# Fitting a minibinder to the helical face of a CsbD protein

The surface in question is a long, mostly helical stretch of a CsbD family protein from Bacillaceae, largely in the first half of the chain. Alanines, valines and leucines sit there among threonines and lysines. The binder is an 83-residue minibinder with two main helices joined by a loop.

Target: MSGLADKLKGTVNKAKGTVNKAKGEAKDQIGKATHDAELQAEGQLNKLKGEAQEEAGKFKENLDRKDNS

Starting binder: SLEDRIKEIERLVRESINEVIAIAKDGVAELRELYRSAEKSGLLSDGFRKIIISQINTIINTAKGAIATILSLREDALREAFN

Co-folded model of the target and the binder:
Amino acid sequence: MSGLADKLKGTVNKAKGTVNKAKGEAKDQIGKATHDAELQAEGQLNKLKGEAQEEAGKFKENLDRKDNS
Amino acid sequence: SLEDRIKEIERLVRESINEVIAIAKDGVAELRELYRSAEKSGLLSDGFRKIIISQINTIINTAKGAIATILSLREDALREAFN
């Protein structure tokens, strides 16, 4: 029992670290952005934004099912 | 008591899963804001779009892996509680 809380905290902290690295990598590359302006993908990226939001919601729904198992 | 131990296990697991989901949702929201900022600044390129999409996928996959690990830890803890 006493080890469970530590293992869970470690798992969450590792996930947090990886997410922070992903954010940092995106910010670093965007901060080095060239001045080449391209407006070609606005519609496609709006669709991808919606898909990413849906995937985050599906994680919560899947967790509710797994908690019940 | 066994019931108390099971309740504590479920509480810790639920809290950990909720925290992973919150971390992932915040990360995705931040990357969406970075995309919007680049769009308004005229800095969008195919390279930027691929980077944002790649990191969003990384965040989602990270959350899935963390949740799988949490559920495995739950199973182990429940098995120990029944012994």

The structures here are computed, not measured, so every effect on binding is a prediction. Each trial mutates the best design so far and is compared with it. At the outset, the binder has no reliably modelled position on the target.

## The two helices and their connecting loop

Trial 1. What does reversing a charge on the first helix with E19K do?

Result: The mutation is predicted to be harmful. Lysine brings positive charge toward a lysine-rich target, which may be unfavorable, but neither version docks convincingly enough to confirm that.

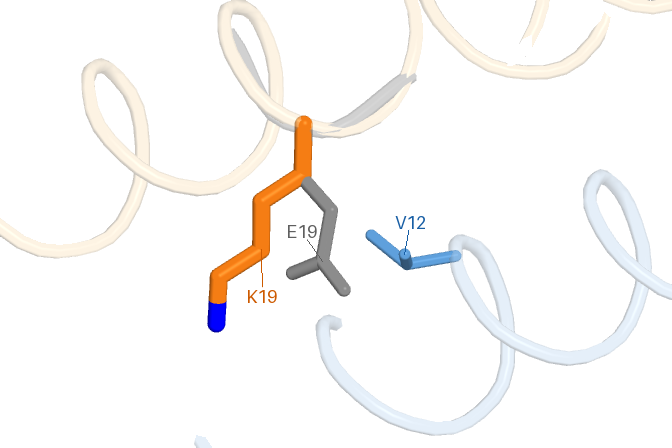
E19K beside target V12, with the old side chain gray, the new one orange and the target's residues blue. These views use one predicted model apiece and draw its polar contacts as dashes; some don't hold up in repeat predictions, and the text doesn't count them.

Trial 2. How does L12M+L44M fare, putting methionine in the first helix and the loop?

Result: The pair is predicted to be harmless, with no clear gain. Methionine keeps leucine's hydrophobic character while adding flexibility. Placement remains uncertain, and the starting design stays.

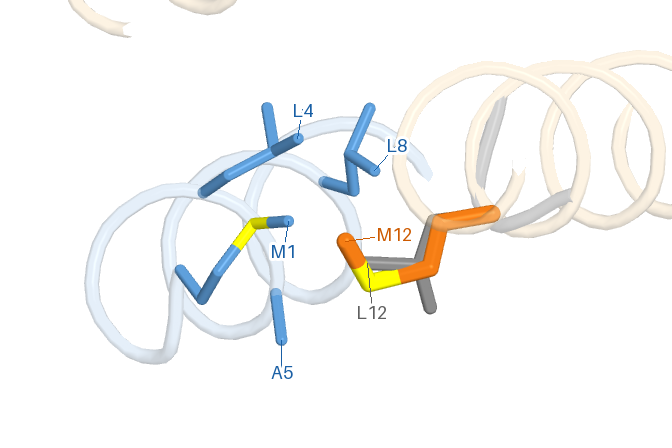
L12M with target M1, L4, A5 and L8.

Trial 3. What about L73W+R74N, late in the second helix?

Result: Together they are predicted to be harmful. One adds a large ring and the other removes a positive charge, but there are no dependable contacts to separate their effects.

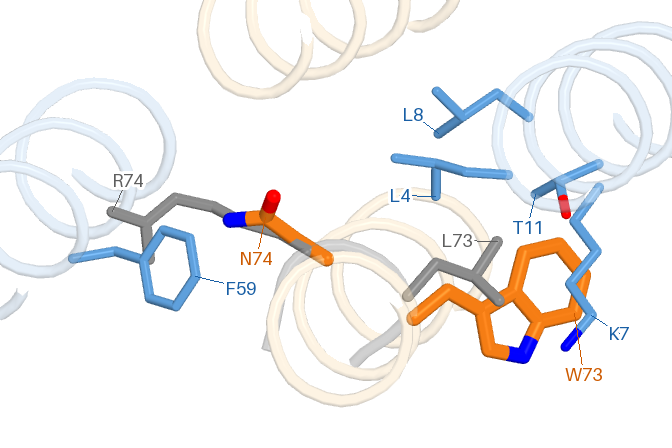
L73W+R74N with target L4, K7, L8, T11 and F59.

Trial 4. How do two tryptophans on the first helix, V20W+R32W, affect the design?

Result: The prediction is harmful. Both add aromatic bulk, though with the docking unresolved, neither can be tied to a clash.

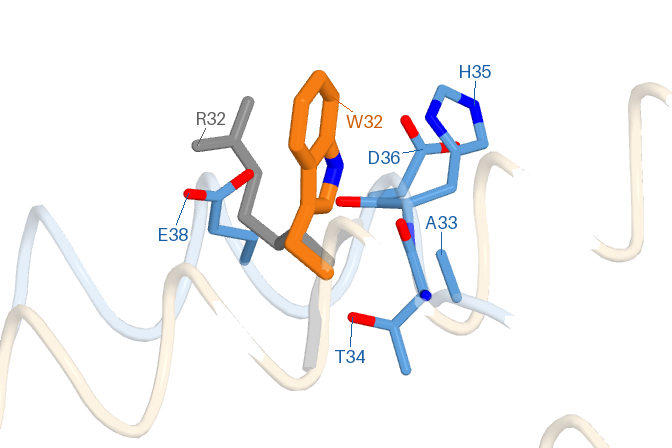
R32W near target A33, T34 and H35.

Trial 5. What happens when I23R puts a charge on the first helix?

Result: This is predicted to be harmful. Losing a compact hydrophobic side chain may be the cost, but the models are too uncertain to say.

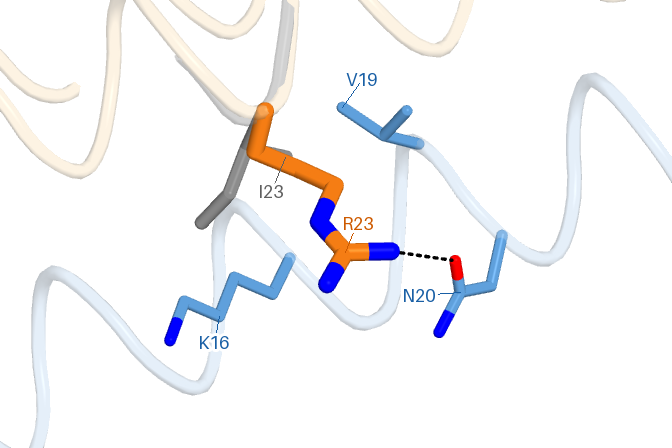
I23R with target K16, V19 and N20.

Trial 6. Does I60V, a small trim on the second helix, matter?

Result: It comes out as harmful in the prediction. Valine is just one carbon smaller, and no trustworthy contact accounts for the decline.

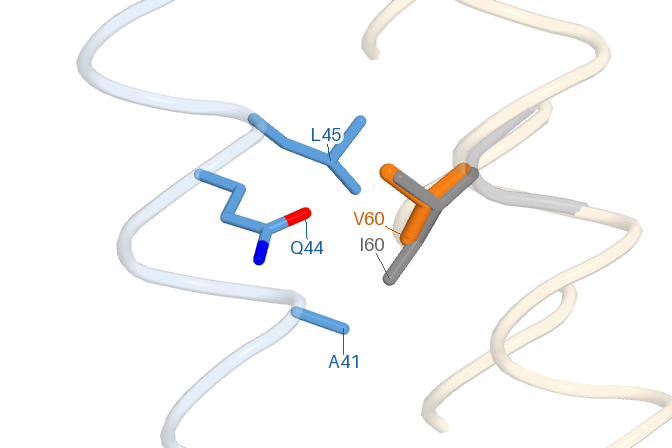
I60V with target A41, Q44 and L45.

Trial 7. What does R74N do alone?

Result: It is predicted to be harmful, again without a settled binding position. Asparagine generally suits helices less well than arginine, which is one possible reason. Trial 3 therefore cannot be blamed specifically on its tryptophan.

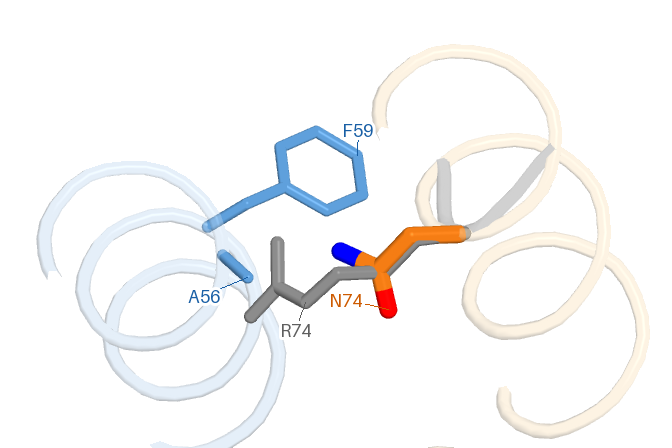
R74N with target A56 and F59.

Trial 8. How does E30D+N61D, an aspartate on each helix, compare?

Result: A harmful effect is predicted. Aspartate has a short reach and is a poor helix former, but the uncertain docking leaves the cause open. The starting design is still the best so far.

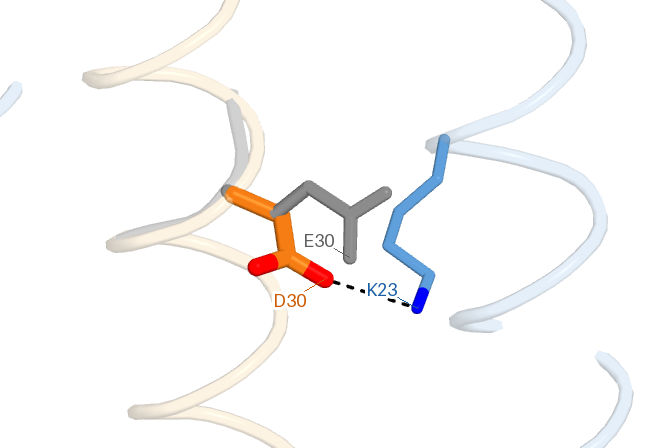
E30D beside target K23.

Trial 9. What comes of I17R+L73F, with arginine on the first helix and phenylalanine on the second?

Result: The pair is predicted to be helpful, and the binder now takes a credible position. Its R17 forms a salt bridge with target D67, while F73 rests against target K7 and L8. A flat ring suits both leucine and the hydrocarbon stem of lysine. Neither mutation is tested alone, so the credit is shared, and both carry forward.

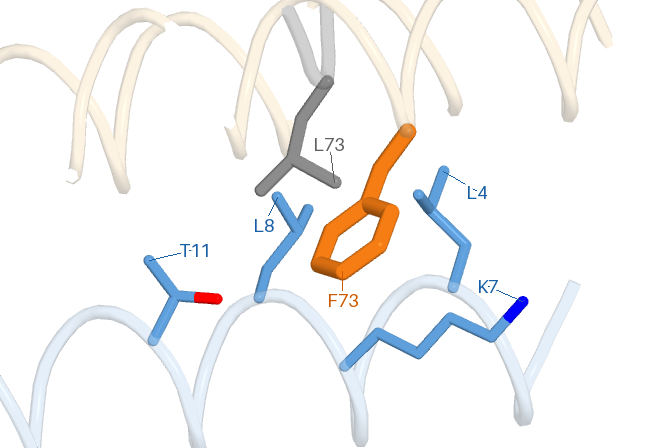
L73F with target L4, K7, L8 and T11.

## The middle of the interface and the turn between helices

Trial 10. What follows from R32S+I67W, shrinking a first-helix residue and enlarging a second-helix one?

Result: The combination is predicted to be very harmful. Binder R32 had lain against target Q53, and I67 had grazed target L63. Afterward, the complex no longer has a reliable arrangement. Serine may give up useful reach, or tryptophan may not fit, and this trial cannot distinguish the two.

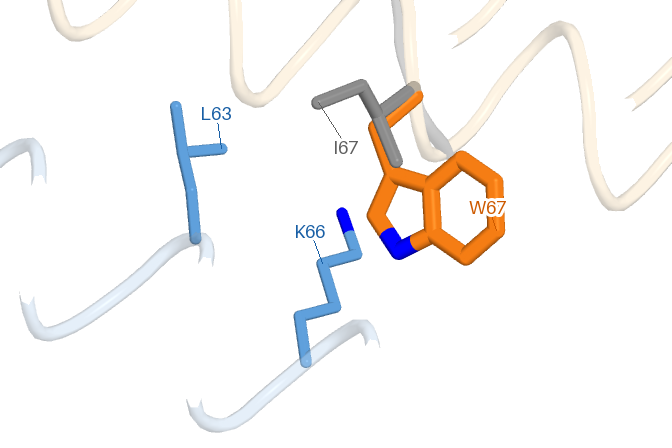
I67W with target L63 and K66.

Trial 11. How does I23V+F48I fare, with a smaller hydrophobic residue on each helix?

Result: It is predicted to be very helpful. Binder V23 keeps isoleucine's contacts with target K16 and V19. At position 48, near the loop, phenylalanine had met target Q29 and I30, whereas isoleucine meets I30 and A33.

The whole binder also shifts. Its E19 now lies against target K16, and its I52 reaches target I30, while its A38 leaves I30. Smaller side chains may let the helices settle more snugly, though neither mutation can claim the gain alone. Both join the best design so far.

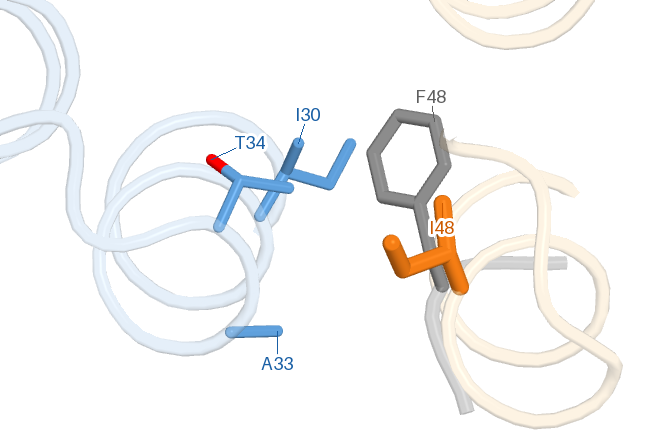
F48I with target I30, A33 and T34.

Trial 12. Does moving the side-chain branch with I48L make a difference?

Result: The swap is predicted to be harmless, leaving the design about level. Leucine holds on to target I30 and trades A33 for Q29. Either aliphatic shape appears adequate here, and isoleucine stays.

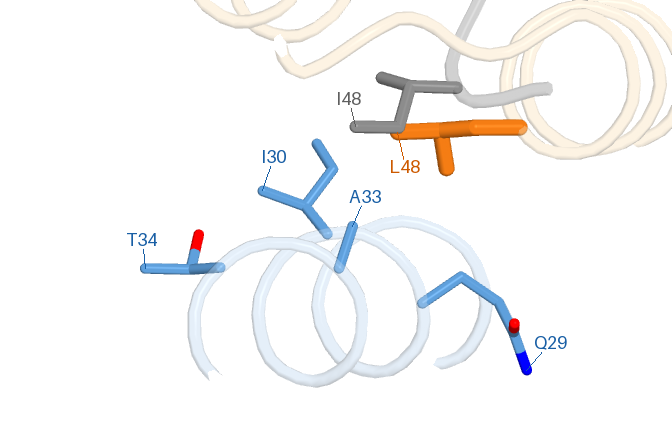
I48L with target Q29, I30, A33 and T34.

Trial 13. What does I51N+I59W do along the second helix?

Result: Here the prediction is strongly harmful. Binder I51 had covered target A26 and Q29, but asparagine only skims Q29. W59 keeps isoleucine's contacts with target V19 and A22, adds K23, and donates a hydrogen bond to the V19 backbone. Binder I48 also loses target I30.

Lost hydrophobic cover at 51 or excess bulk at 59 could be responsible. Either way, a new hydrogen bond does not guarantee a better design.

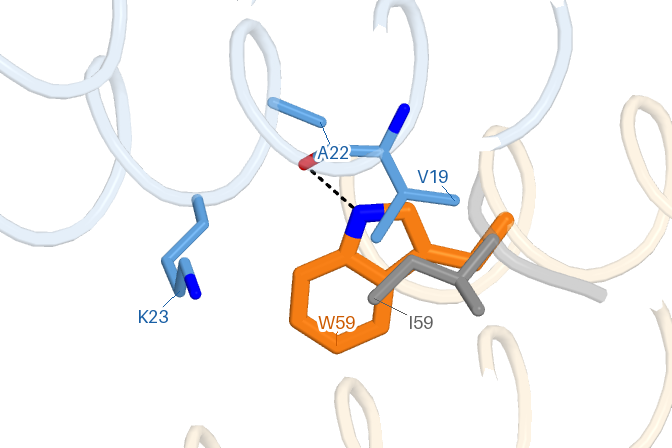
I59W with target V19, A22 and K23.

Trial 14. What is the effect of L34I+Q55L, one mutation on each helix?

Result: The predicted effect is neutral. Binder position 34 still meets target K27 and I30, and position 55 still covers target A22, E25 and A26, so glutamine seems to serve as well as leucine. Elsewhere, binder D26 gains a salt bridge to target K23 while binder I48 loses target I30. These changes may offset each other, and the pair is not kept.

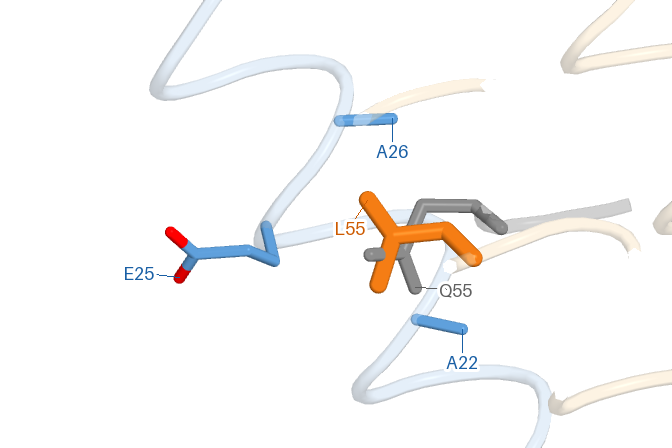
Q55L with target A22, E25 and A26.

## Along the target's N-terminal half

Trial 15. How does L12Q+T62V fare, making the first helix more polar and the second less so?

Result: The exchange is predicted to be harmless but brings no advantage. Binder L12 had sat against target L4 and A5, while glutamine only brushes these and L8. V62 keeps threonine's contact with target T18 but loses A15. Some loosening seems tolerable here, and the best design so far is unchanged.

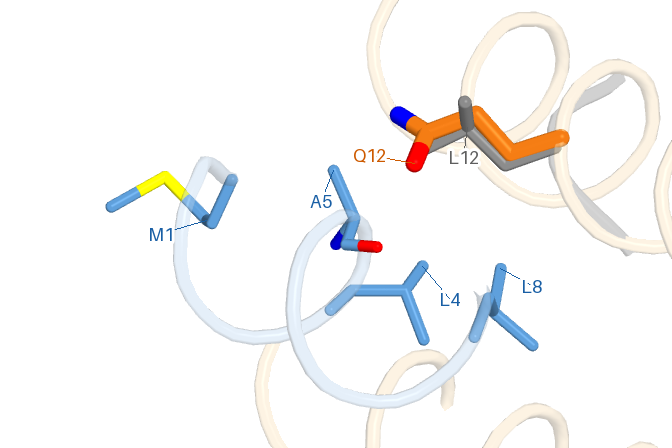
L12Q with target M1, L4, A5 and L8.

Trial 16. What does removing a first-helix hydroxyl with S16A do?

Result: Essentially no change is predicted. Alanine touches target L8 just as serine does, which suggests the hydroxyl is dispensable. Binder I70 picks up target T11 without an evident benefit, and serine stays.

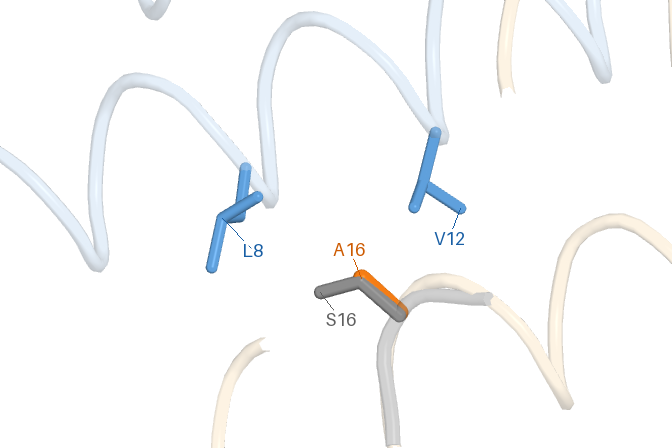
S16A with target L8 and V12.

Trial 17. How about a longer, charged side chain on the second helix, T58K?

Result: Lysine is predicted to be helpful. Threonine had only grazed target T18 and A22, while K58 makes fuller contact with A22. No salt bridge appears for it, so the gain may come from its hydrocarbon stem covering the alanine, or from lysine's greater preference for helices. T58K carries forward.

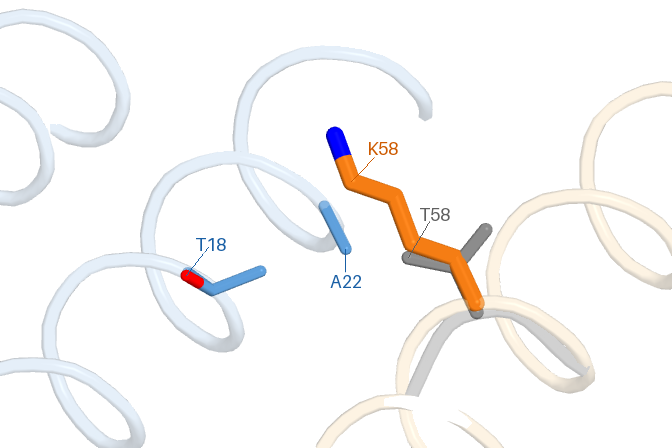
T58K with target T18 and A22.

Trial 18. What happens when G27R+A66I enlarges a small residue on each helix?

Result: The pair is predicted to be severely harmful. Binder G27 had lightly touched target V19 and K23, and A66 had lightly touched target T11 and A15. With the larger residues, the binder loses its well-defined placement. A light contact need not mean spare room: one or both positions may have to stay small for the helices to approach.

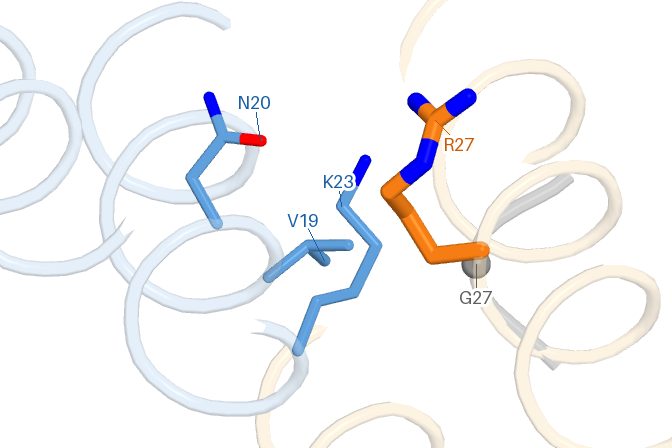
G27R with target V19, N20 and K23.

## What this target wants from a binder

The best design overall comes from trial 17. It carries I17R+I23V+F48I+T58K+L73F, is predicted to bind far better than the start, and has a confidently modelled interface.

Final binder: SLEDRIKEIERLVRESRNEVIAVAKDGVAELRELYRSAEKSGLLSDGIRKIIISQINKIINTAKGAIATILSFREDALREAFN

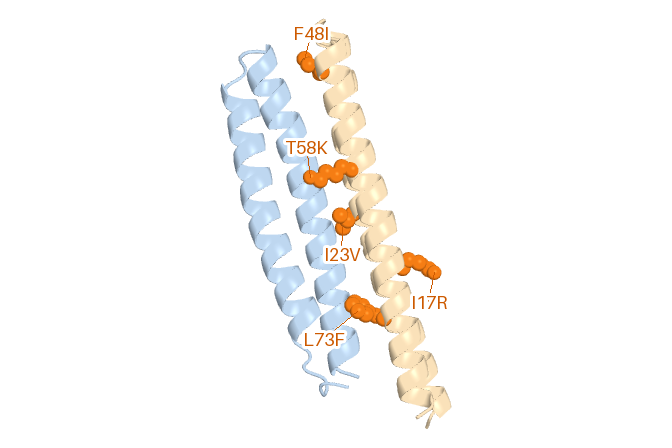
The final complex, with the target pale blue, the binder pale orange and side chains that differ from the start as orange spheres.

The predictions favor a long hydrophobic strip shared between the binder's helices. At one end, binder I9, L12, I70, F73 and A77 cover the patch around target L4 and L8. In the middle, binder V20, V23 and I59 follow target V12, V19 and A22. At the other end, binder L34, I48 and I52 gather around target I30, with I51 beside them on target A26 and Q29. Moderate aliphatic side chains suit most of this strip, with either isoleucine or leucine at 48 and room for phenylalanine at 73.

Charged residues appear to suit the flanks. Binder E19 forms a salt bridge with target K16, and binder E30 pairs with target K23 and K27, so acidic side chains look preferable at both. Lysine at binder 58 gives the only predicted gain traced to a single mutation. R17 remains, but its earlier salt bridge is not among the final contacts.

The predictions argue against E19K, I23R, I60V and R74N, although each was tested before the docking was dependable. The largest predicted losses come from pairs that introduce bulk: R32S+I67W, I51N+I59W and G27R+A66I. Their individual effects are unresolved, so the cautious choice is to keep binder 27 and 66 small, 51 hydrophobic and 32 as arginine, and to avoid tryptophan at 59 and 67.